Mutating a nanobody against the Paenibacillus toxin RelE

The starting design was a nanobody modelled against the addiction module toxin RelE from Paenibacillus. It sat along one of the target's helices, with CDR2 also reaching a stretch near the target's N-terminus.

Target sequence: MQRIFIMTAQFDKKFASLDLYDTDLKALQNDLLTSPSKGDVIQGTGGLRKLRYAREGRGKSGDARILYLDMPSQSKIILIAVFGKNEQSNLTQQEKNILKSLVAQLKSIYL

Starting nanobody: EVQLVESGGGVVQPGGSLRLSCVASRITSSFDLMAWYRQTPGNQRDWLATIVALNIELYADSVKGRFTVSRDNAKNTVYLQMNSLRPEDTALYYCRDGSRDYWGQGTLVTVSS

Backbone model:
């Protein structure tokens, strides 16, 4: 299975700020290539998924939540956002509505 | 009625910079999702960059690293900073309110020596 990964600028910046490095990114990408549907669908977002990433052997630190969109028809996975374990418990309804609009635009752009 | 107004276009030499502005005509703007596009004659509008209220930015490969989208909520304005301009960046540049599918009338950028 092949996918081209697209990262938002904020994903790249936030991923680094959580002390996650290129080896973590490669591990995440390999995990998603193996099972693109692994993350739970977030209702009200038009198909975004949330996946837990944890660096092996890191215990509680190094946990992150990855927001992504799988676009199998275009062979793309878009890494939208990343949150630390302690930063976000749930998206608000307003945030879900904004993300739904973004997902619709991304589907239009990459069709 | 909301009207988007682009400005800041002009003539610039290759390698130069321009900053485009897009402002809503009314304060009740839905600046939650804003995008920049460009169009050359006889072609479709090409997507360039998107910014959303969650501080998420996306860029087309052709402009990544050269263009930066930003917003100023106090001014209801979205900006496109264009650096390292090339002759192929010559186009009519539009902003779009993706939440309401509104478009501006465009601002012309010409990159020429």
């Amino acid at each position: 299975m092949q996918r081209i990964f697209i990262m938002t600028a904020q994903f790249d910046k936030k991923f680094a700020s959580l002390d996650l490095y290129d080896t973590d990114l490669k591990a995440l990408q390999n995990d998603l290539l193996t099972s693109p549907s692994k993350g739970d669908v977030i209702q009200g977002t038009g198909g975004l998924r949330k996946l837990r990433y944890a660096r092996e052997g890191r215990g509680k630190s190094g946990d992150a939540r990855i927001l992504y969109l799988d676009m199998p028809s275009q062979s793309k996975i878009i890494l939208i956002a990343v949150f630390g374990k302690n930063e976000q418990s749930n998206l608000t309804q307003q945030e879900k509505n904004i993300l739904k609009s973004l997902v619709a635009q991304l589907k239009s752009i990459y069709l | 009625e909301v009207q988007l107004v682009e400005s800041g276009g002009g003539v610039v030499q290759p390698g130069g910079s321009l900053r485009l502005s897009c402002v809503a005509s009314r304060i009740t703007s839905s600046f939650d999702l804003m995008a920049w596009y460009r169009q050359t004659p006889g072609n479709q509008r090409d997507w360039l960059a998107t910014i959303v209220a969650l501080n998420i930015e996306l860029y087309a490969d052709s402009v990544k690293g050269r263009f930066t989208v930003s917003r100023d909520n106090a001014k209801n304005t979205v900006y496109l900073q264009m650096n390292s301009l090339r002759p192929e960046d010559t186009a009519l540049y539009y902003c779009r309110d993706g939440s309401r599918d509104y478009w501006g009338q465009g601002t012309l950028v010409t990159v020429s020596s």

Every structure and effect on binding here was computed by a prediction model rather than measured. Numbering is sequential along each chain and follows no antibody scheme.

Along the helix, binder D32 rested on target I98, binder L33 on target S101 and L102, and binder V52 on target L102. Binder L54 lay against target E95, I98 and L99, binder T50 hydrogen-bonded to target Q105, and the framework's W47 covered target I109. Binder I56 and L58 both touched target T8, with L58 also reaching target L106. Binder N55 had a hydrogen bond involving backbone with target Q10, and the backbone of binder E57 paired with that of target A9. Each round mutated the best nanobody so far, which I call the reference.

Round 1 tried L58S, which on a quick pass seemed to hurt predicted binding. The leucine had lain against target T8 and L106, and with serine the nanobody could not be placed reliably. A small polar side chain was presumably a poor cover for that largely nonpolar patch.

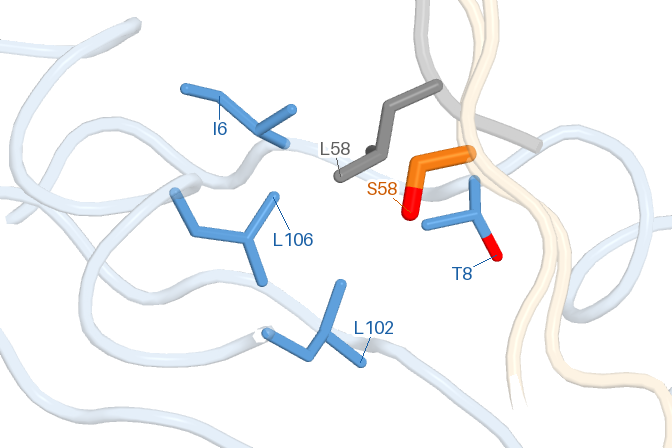
Binder L58S near target I6, T8, L102 and L106, with the old side chain gray, the new one orange and target residues blue. Here and below, any dashes link polar atoms that lie close in one sampled model; the text follows the consensus of the predictions, so the two can differ.

In round 2, binding after V52I+L58P was predicted to be weaker. No dependable pose emerged to show what became of the contacts with target L102, T8 and L106. Proline may have distorted the backbone, or the larger isoleucine may have crowded target L102, but the two effects could not be separated.

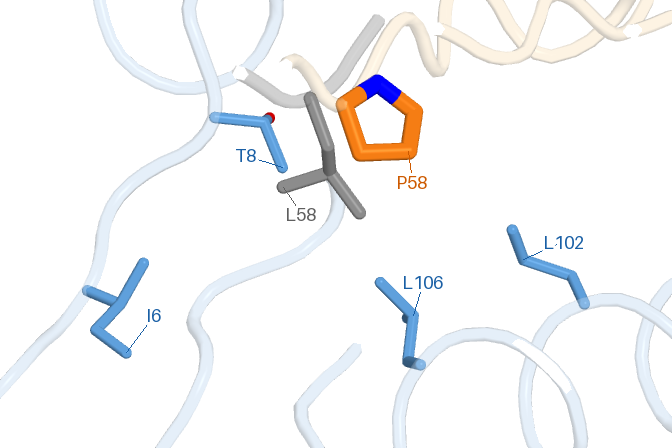
Binder L58P beside target I6, T8, L102 and L106.

Round 3 tested L33A, and the computed binding outlook was likely negative. The leucine had covered target S101 and L102, and the alanine variant had no clear placement. In this background, the nanobody may have depended on that contact with the helix.

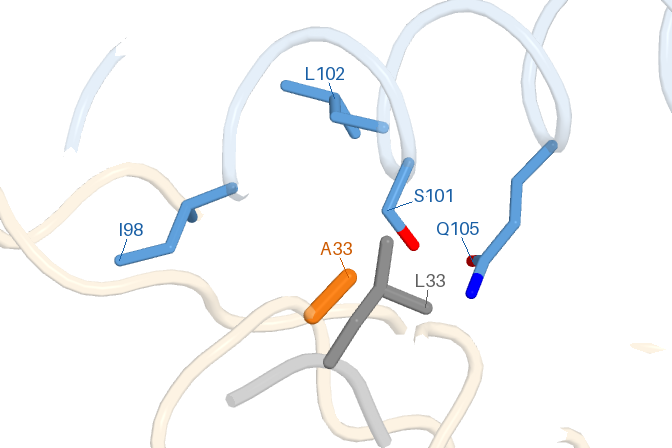
Binder L33A facing target I98, S101, L102 and Q105.

Round 4 compared N55D+I56V+E57T with the reference, and the better predicted binder was the reference. The original residues had met target Q10, T8 and A9 respectively. The variant's pose was too uncertain to say which change mattered, and the starting design stayed in place.

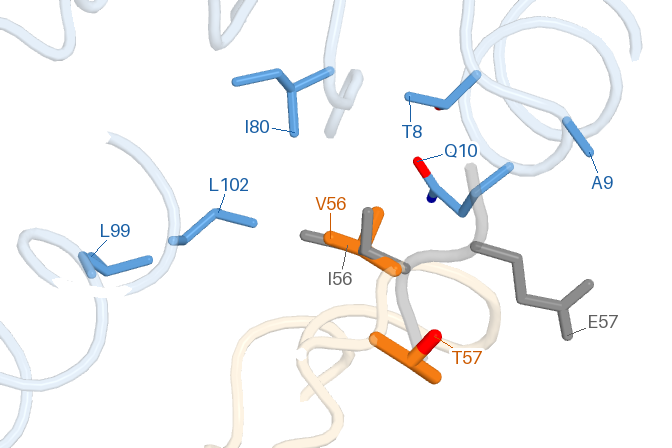
Binder I56V+E57T with target T8, A9, Q10 and I80.

After D32E in round 5, the predicted affinity was higher. Glutamate kept the contact with target I98 and added a hydrogen bond to target Q94, plausibly because its extra methylene brought the carboxylate within reach. Binder L54 lost its contact with target I98, but D32E became the reference.

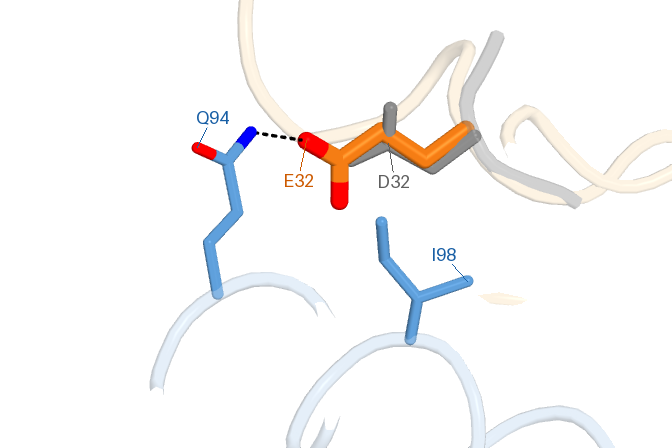
Binder D32E beside target Q94 and I98.

Round 6 brought L58I+G98V+S99T, which probably improved binding as modelled. Binder I58 kept leucine's contacts with target T8 and L106, and binder T99, like the serine, only grazed target S101. In CDR3, binder V98 settled against target Q105 where glycine had made no lasting contact, and the framework's Y37 gained a hydrogen bond to the same glutamine. Better enclosure of target Q105 was a reasonable explanation, though no mutation was isolated. All three were carried forward.

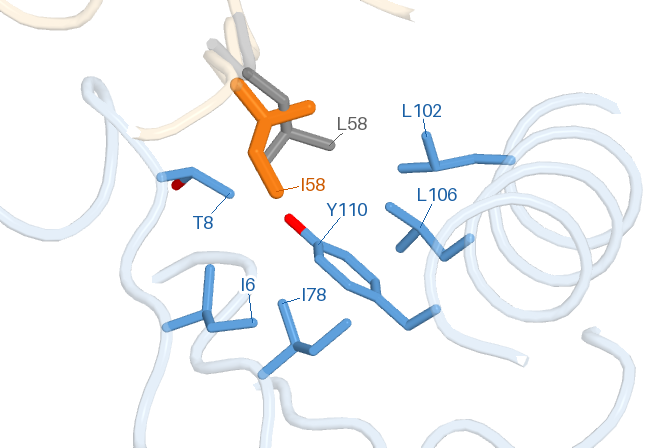
Binder L58I among target I6, T8, I78, L102, L106 and Y110.

Round 7 tried F31L+L33A, and at first look the pair seemed to help predicted binding. Binder position 31 had no stable contact before or after. Alanine gave up the leucine's contacts with target S101 and L102, while binder V52 picked up target I98. These contacts did not really explain the gain. L33A had hurt on its own in round 3, so its effect apparently depended on F31L or on the mutations adopted in between. Both changes joined the reference.

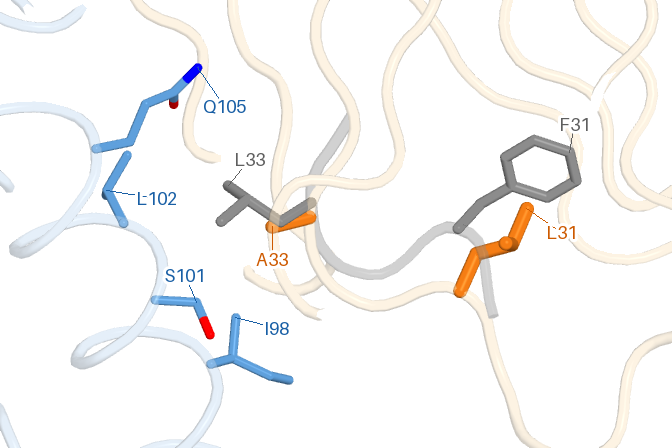
Binder F31L+L33A with target I98, S101, L102 and Q105.

In round 8, modelled binding after T50I was much weaker. Isoleucine touched target L102 and Q105 but lacked the hydroxyl for threonine's hydrogen bond to that glutamine, and binder V98 also came away from it. A new hydrogen bond from binder R96 to target Q105 and a contact between binder I56 and target I80 did not compensate. This single mutation suggested that the site needed a small polar partner more than extra hydrophobic surface.

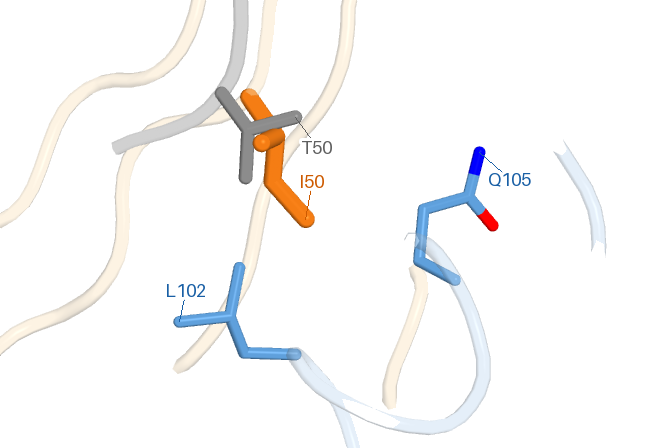
Binder T50I beside target L102 and Q105.

Round 9 applied N55D+I56V+E57T to the updated reference, and the predicted outlook was strongly negative. Binder N55 had by now only brushed target Q10, but binder I56 still met target T8, and binder E57 still paired with target A9. Again no trustworthy pose emerged, so the gains elsewhere had not rescued this combination.

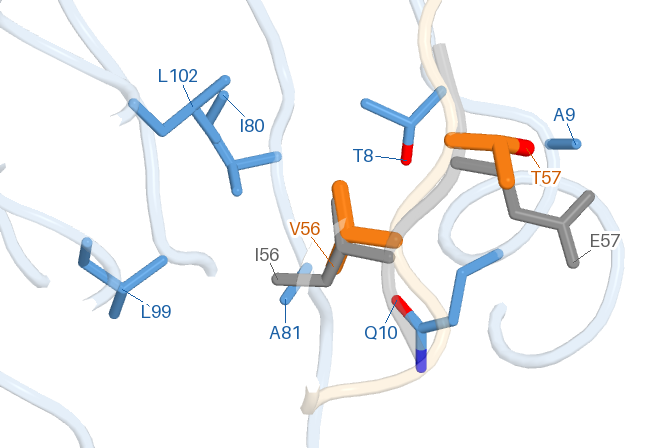
Binder I56V+E57T near target T8, A9, Q10, I80 and A81.

Round 10 set E32K+I56V against the reference, and of the two, the reference was expected to bind better. Binder E32, by then without its hydrogen bond, had rested on target I98, whereas lysine touched both target Q94 and I98. Valine kept target T8 and added target I80. The added contacts left the setback unexplained.

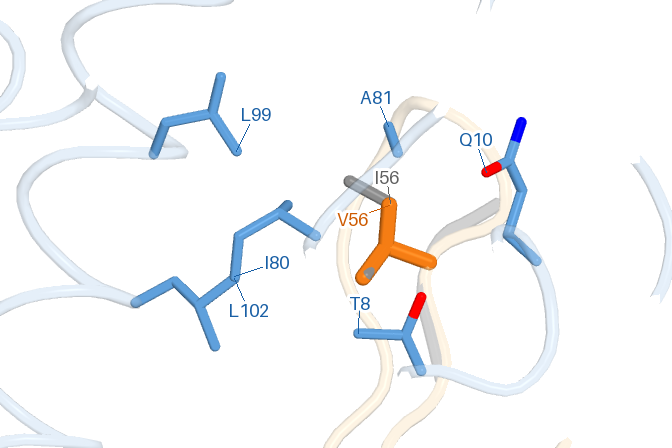
Binder I56V with target T8, Q10, I80, L99 and L102.

After V52A+I56V+E57T in round 11, the computed affinity was far lower. Binder A52 kept target L102 but released target I98, which binder A53 picked up along with target E95. Binder T50 gained target L102, binder V56 added target I80, and binder T57 preserved the backbone bond to target A9. Meanwhile, binder L54 lost target L99 and binder I58 lost target T8. CDR2 may have seated less well overall, even with its backbone pairing intact.

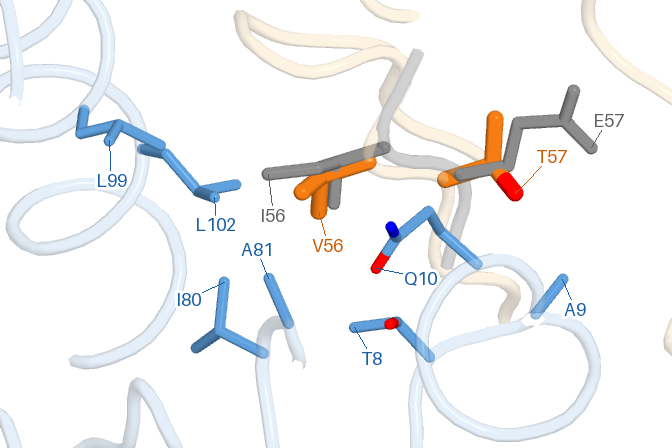
Binder I56V+E57T alongside target T8, A9, I80, L99 and L102.

Round 12 introduced A53K+I56H+E57Q, which probably impaired binding severely, going by the prediction. The original residues had skimmed target I98, touched target T8 and paired with target A9 respectively, and the variant could not be positioned with confidence. Lysine may have been too long beside the helix, or histidine a poor substitute for an aliphatic side chain. The round 7 design remained the reference.

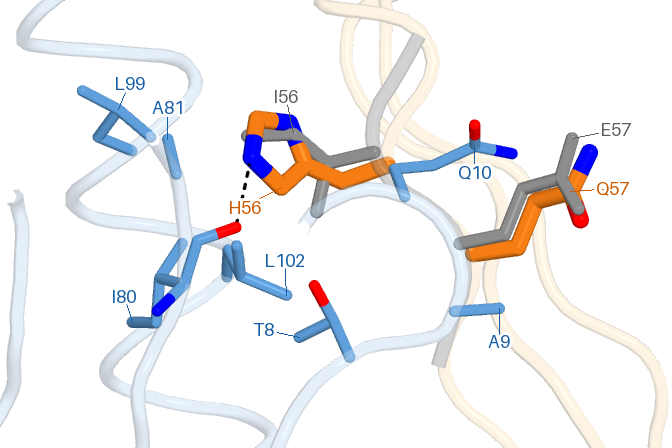
Binder I56H+E57Q near target T8, A9, Q10 and I80.

Round 13 tried T28D+E32K+V52A, which on a quick reading seemed to help modelled binding. Binder position 28 made no consistent contact either way, and binder K32 lay on target I98 as glutamate had. As in round 11, binder A52 kept only target L102, binder A53 gained target E95 and I98, binder T50 gained target L102, and binder L54 lost target L99. The smaller residue may have let its neighbours approach the helix. E32K and V52A had each lost in combinations containing I56V, which cast suspicion on that valine without proving it responsible. All three mutations entered the reference.

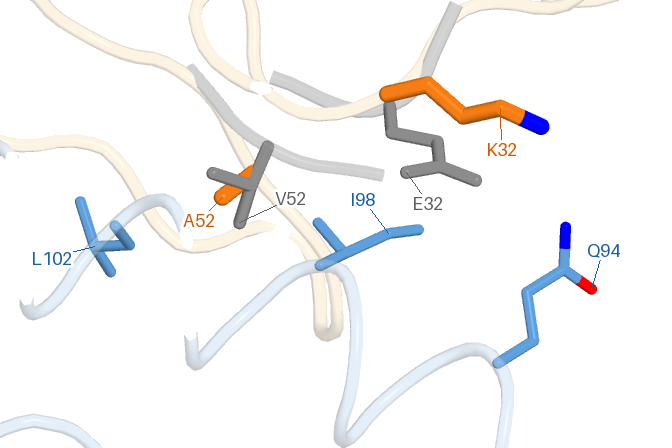
Binder E32K+V52A with target Q94, I98 and L102.

In round 14, binding after K32F+A33M was predicted to be much weaker. Phenylalanine kept target I98 and added target Q94, while methionine spread across target S101, L102 and Q105, where alanine had hardly reached the helix. Binder I56 gained target L102, but binder T50 lost it, and binder V98 lost target S101 and Q105. The added bulk appeared to displace more useful contacts.

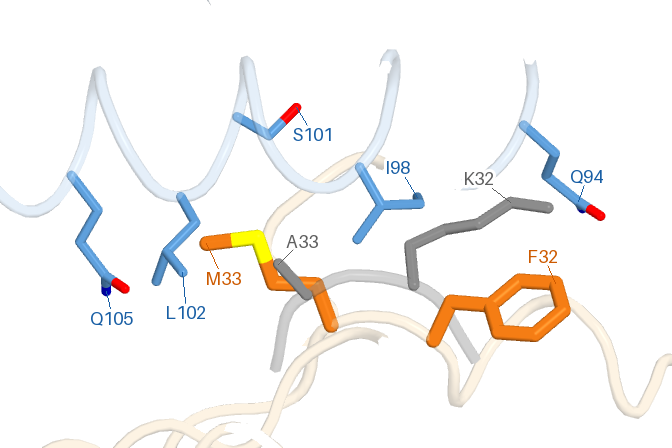
Binder K32F+A33M facing target Q94, I98, S101, L102 and Q105.

Round 15 tested A52L+Y59M, and the computed outlook was very unfavorable. Binder A52 had sat against target L102, binder Y59 had only skirted target A9, and the variant gave no reliable pose. Crowding at binder position 52 would agree with round 2, although losing the tyrosine could also have mattered.

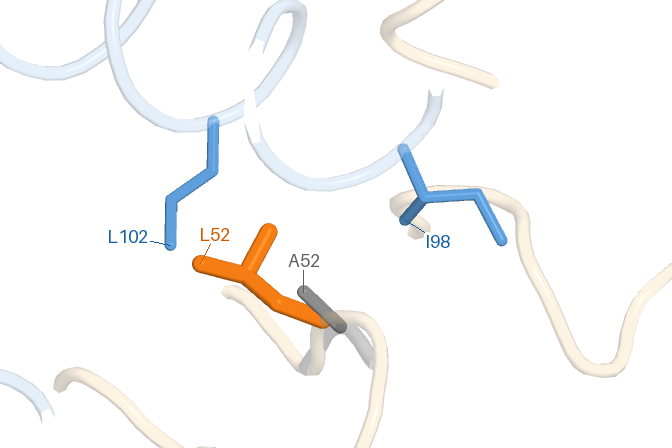
Binder A52L, laid onto the reference's pose, beside target I98 and L102.

Round 16 weighed A53R+R96Q+T99Q against the reference, and the better predicted binder was the reference. Binder A53 had touched target E95, I98 and L99, of which arginine kept only I98. Binder Q96 gained a hydrogen bond to target Q105, while binder Q99 reached target I98 but lacked the hydrogen bond that threonine had by then formed with target S101. Nearby, binder L54 traded target L91 for L99, and binder T50 lost target L102 as binder I56 gained it. The longer side chains may have spoiled a close fit, and none was kept.

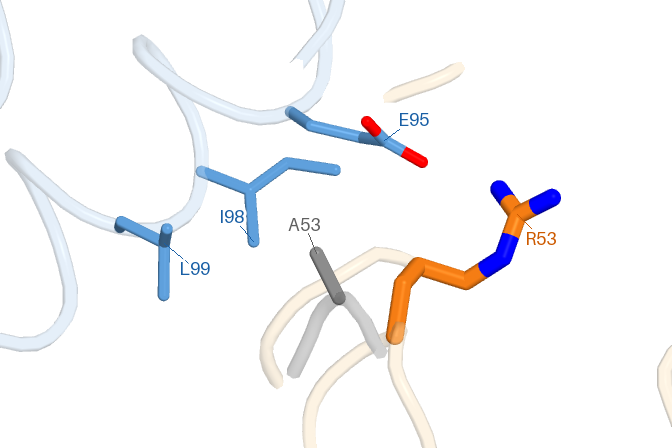
Binder A53R beside target E95, I98 and L99.

The best design overall came from round 13 and was predicted to bind far better than the start. Relative to the start, it carried T28D+F31L+D32K+L33A+V52A+L58I+G98V+S99T.

Final nanobody: EVQLVESGGGVVQPGGSLRLSCVASRIDSSLKAMAWYRQTPGNQRDWLATIAALNIEIYADSVKGRFTVSRDNAKNTVYLQMNSLRPEDTALYYCRDVTRDYWGQGTLVTVSS

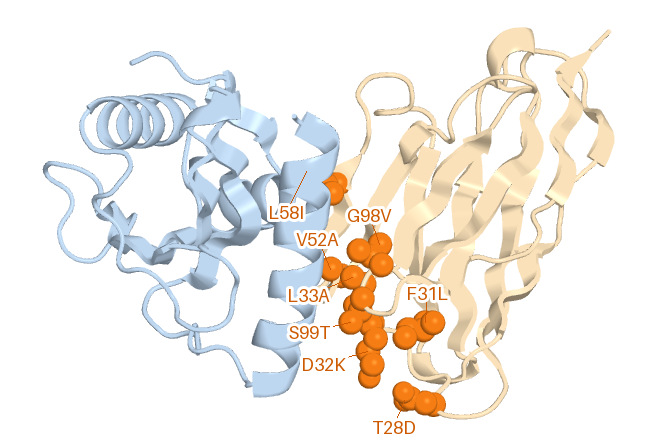
The whole final complex, with the target pale blue, the binder pale orange and side chains that differ from the start as orange spheres.

Taken together, the predictions favored a binder that laid nonpolar surface closely along the target helix. Binder A52 met target L102, binder A53 met target E95, I98 and L99, and binder L54 reached target F83, L91 and E95, while binder W47 covered target I109. Binder position 58 suited leucine or isoleucine against target T8 and L106. Binder position 32 accepted glutamate or lysine over target I98, suggesting that reach mattered more than charge.

The favored polar contacts centred on target Q105, hydrogen-bonded by binder T50 and Y37 and flanked by binder V98, with binder T99 bonding to target S101. Of these, T50 had the most direct support. Binder Y37, W47 and L54 were never varied, so their value was inferred from contacts alone.

The predictions argued against removing the hydroxyl at binder position 50 or putting serine or proline at 58. They also favored leaving binder I56 and E57 in place against target T8, I80 and A9, since every combination that altered either lost. Larger residues at binder positions 52 and 53, or phenylalanine with methionine at 32 and 33, fared poorly too, though always in combinations. Against this target, extra contacts were often worth less than preserving the fit of the neighbouring residues.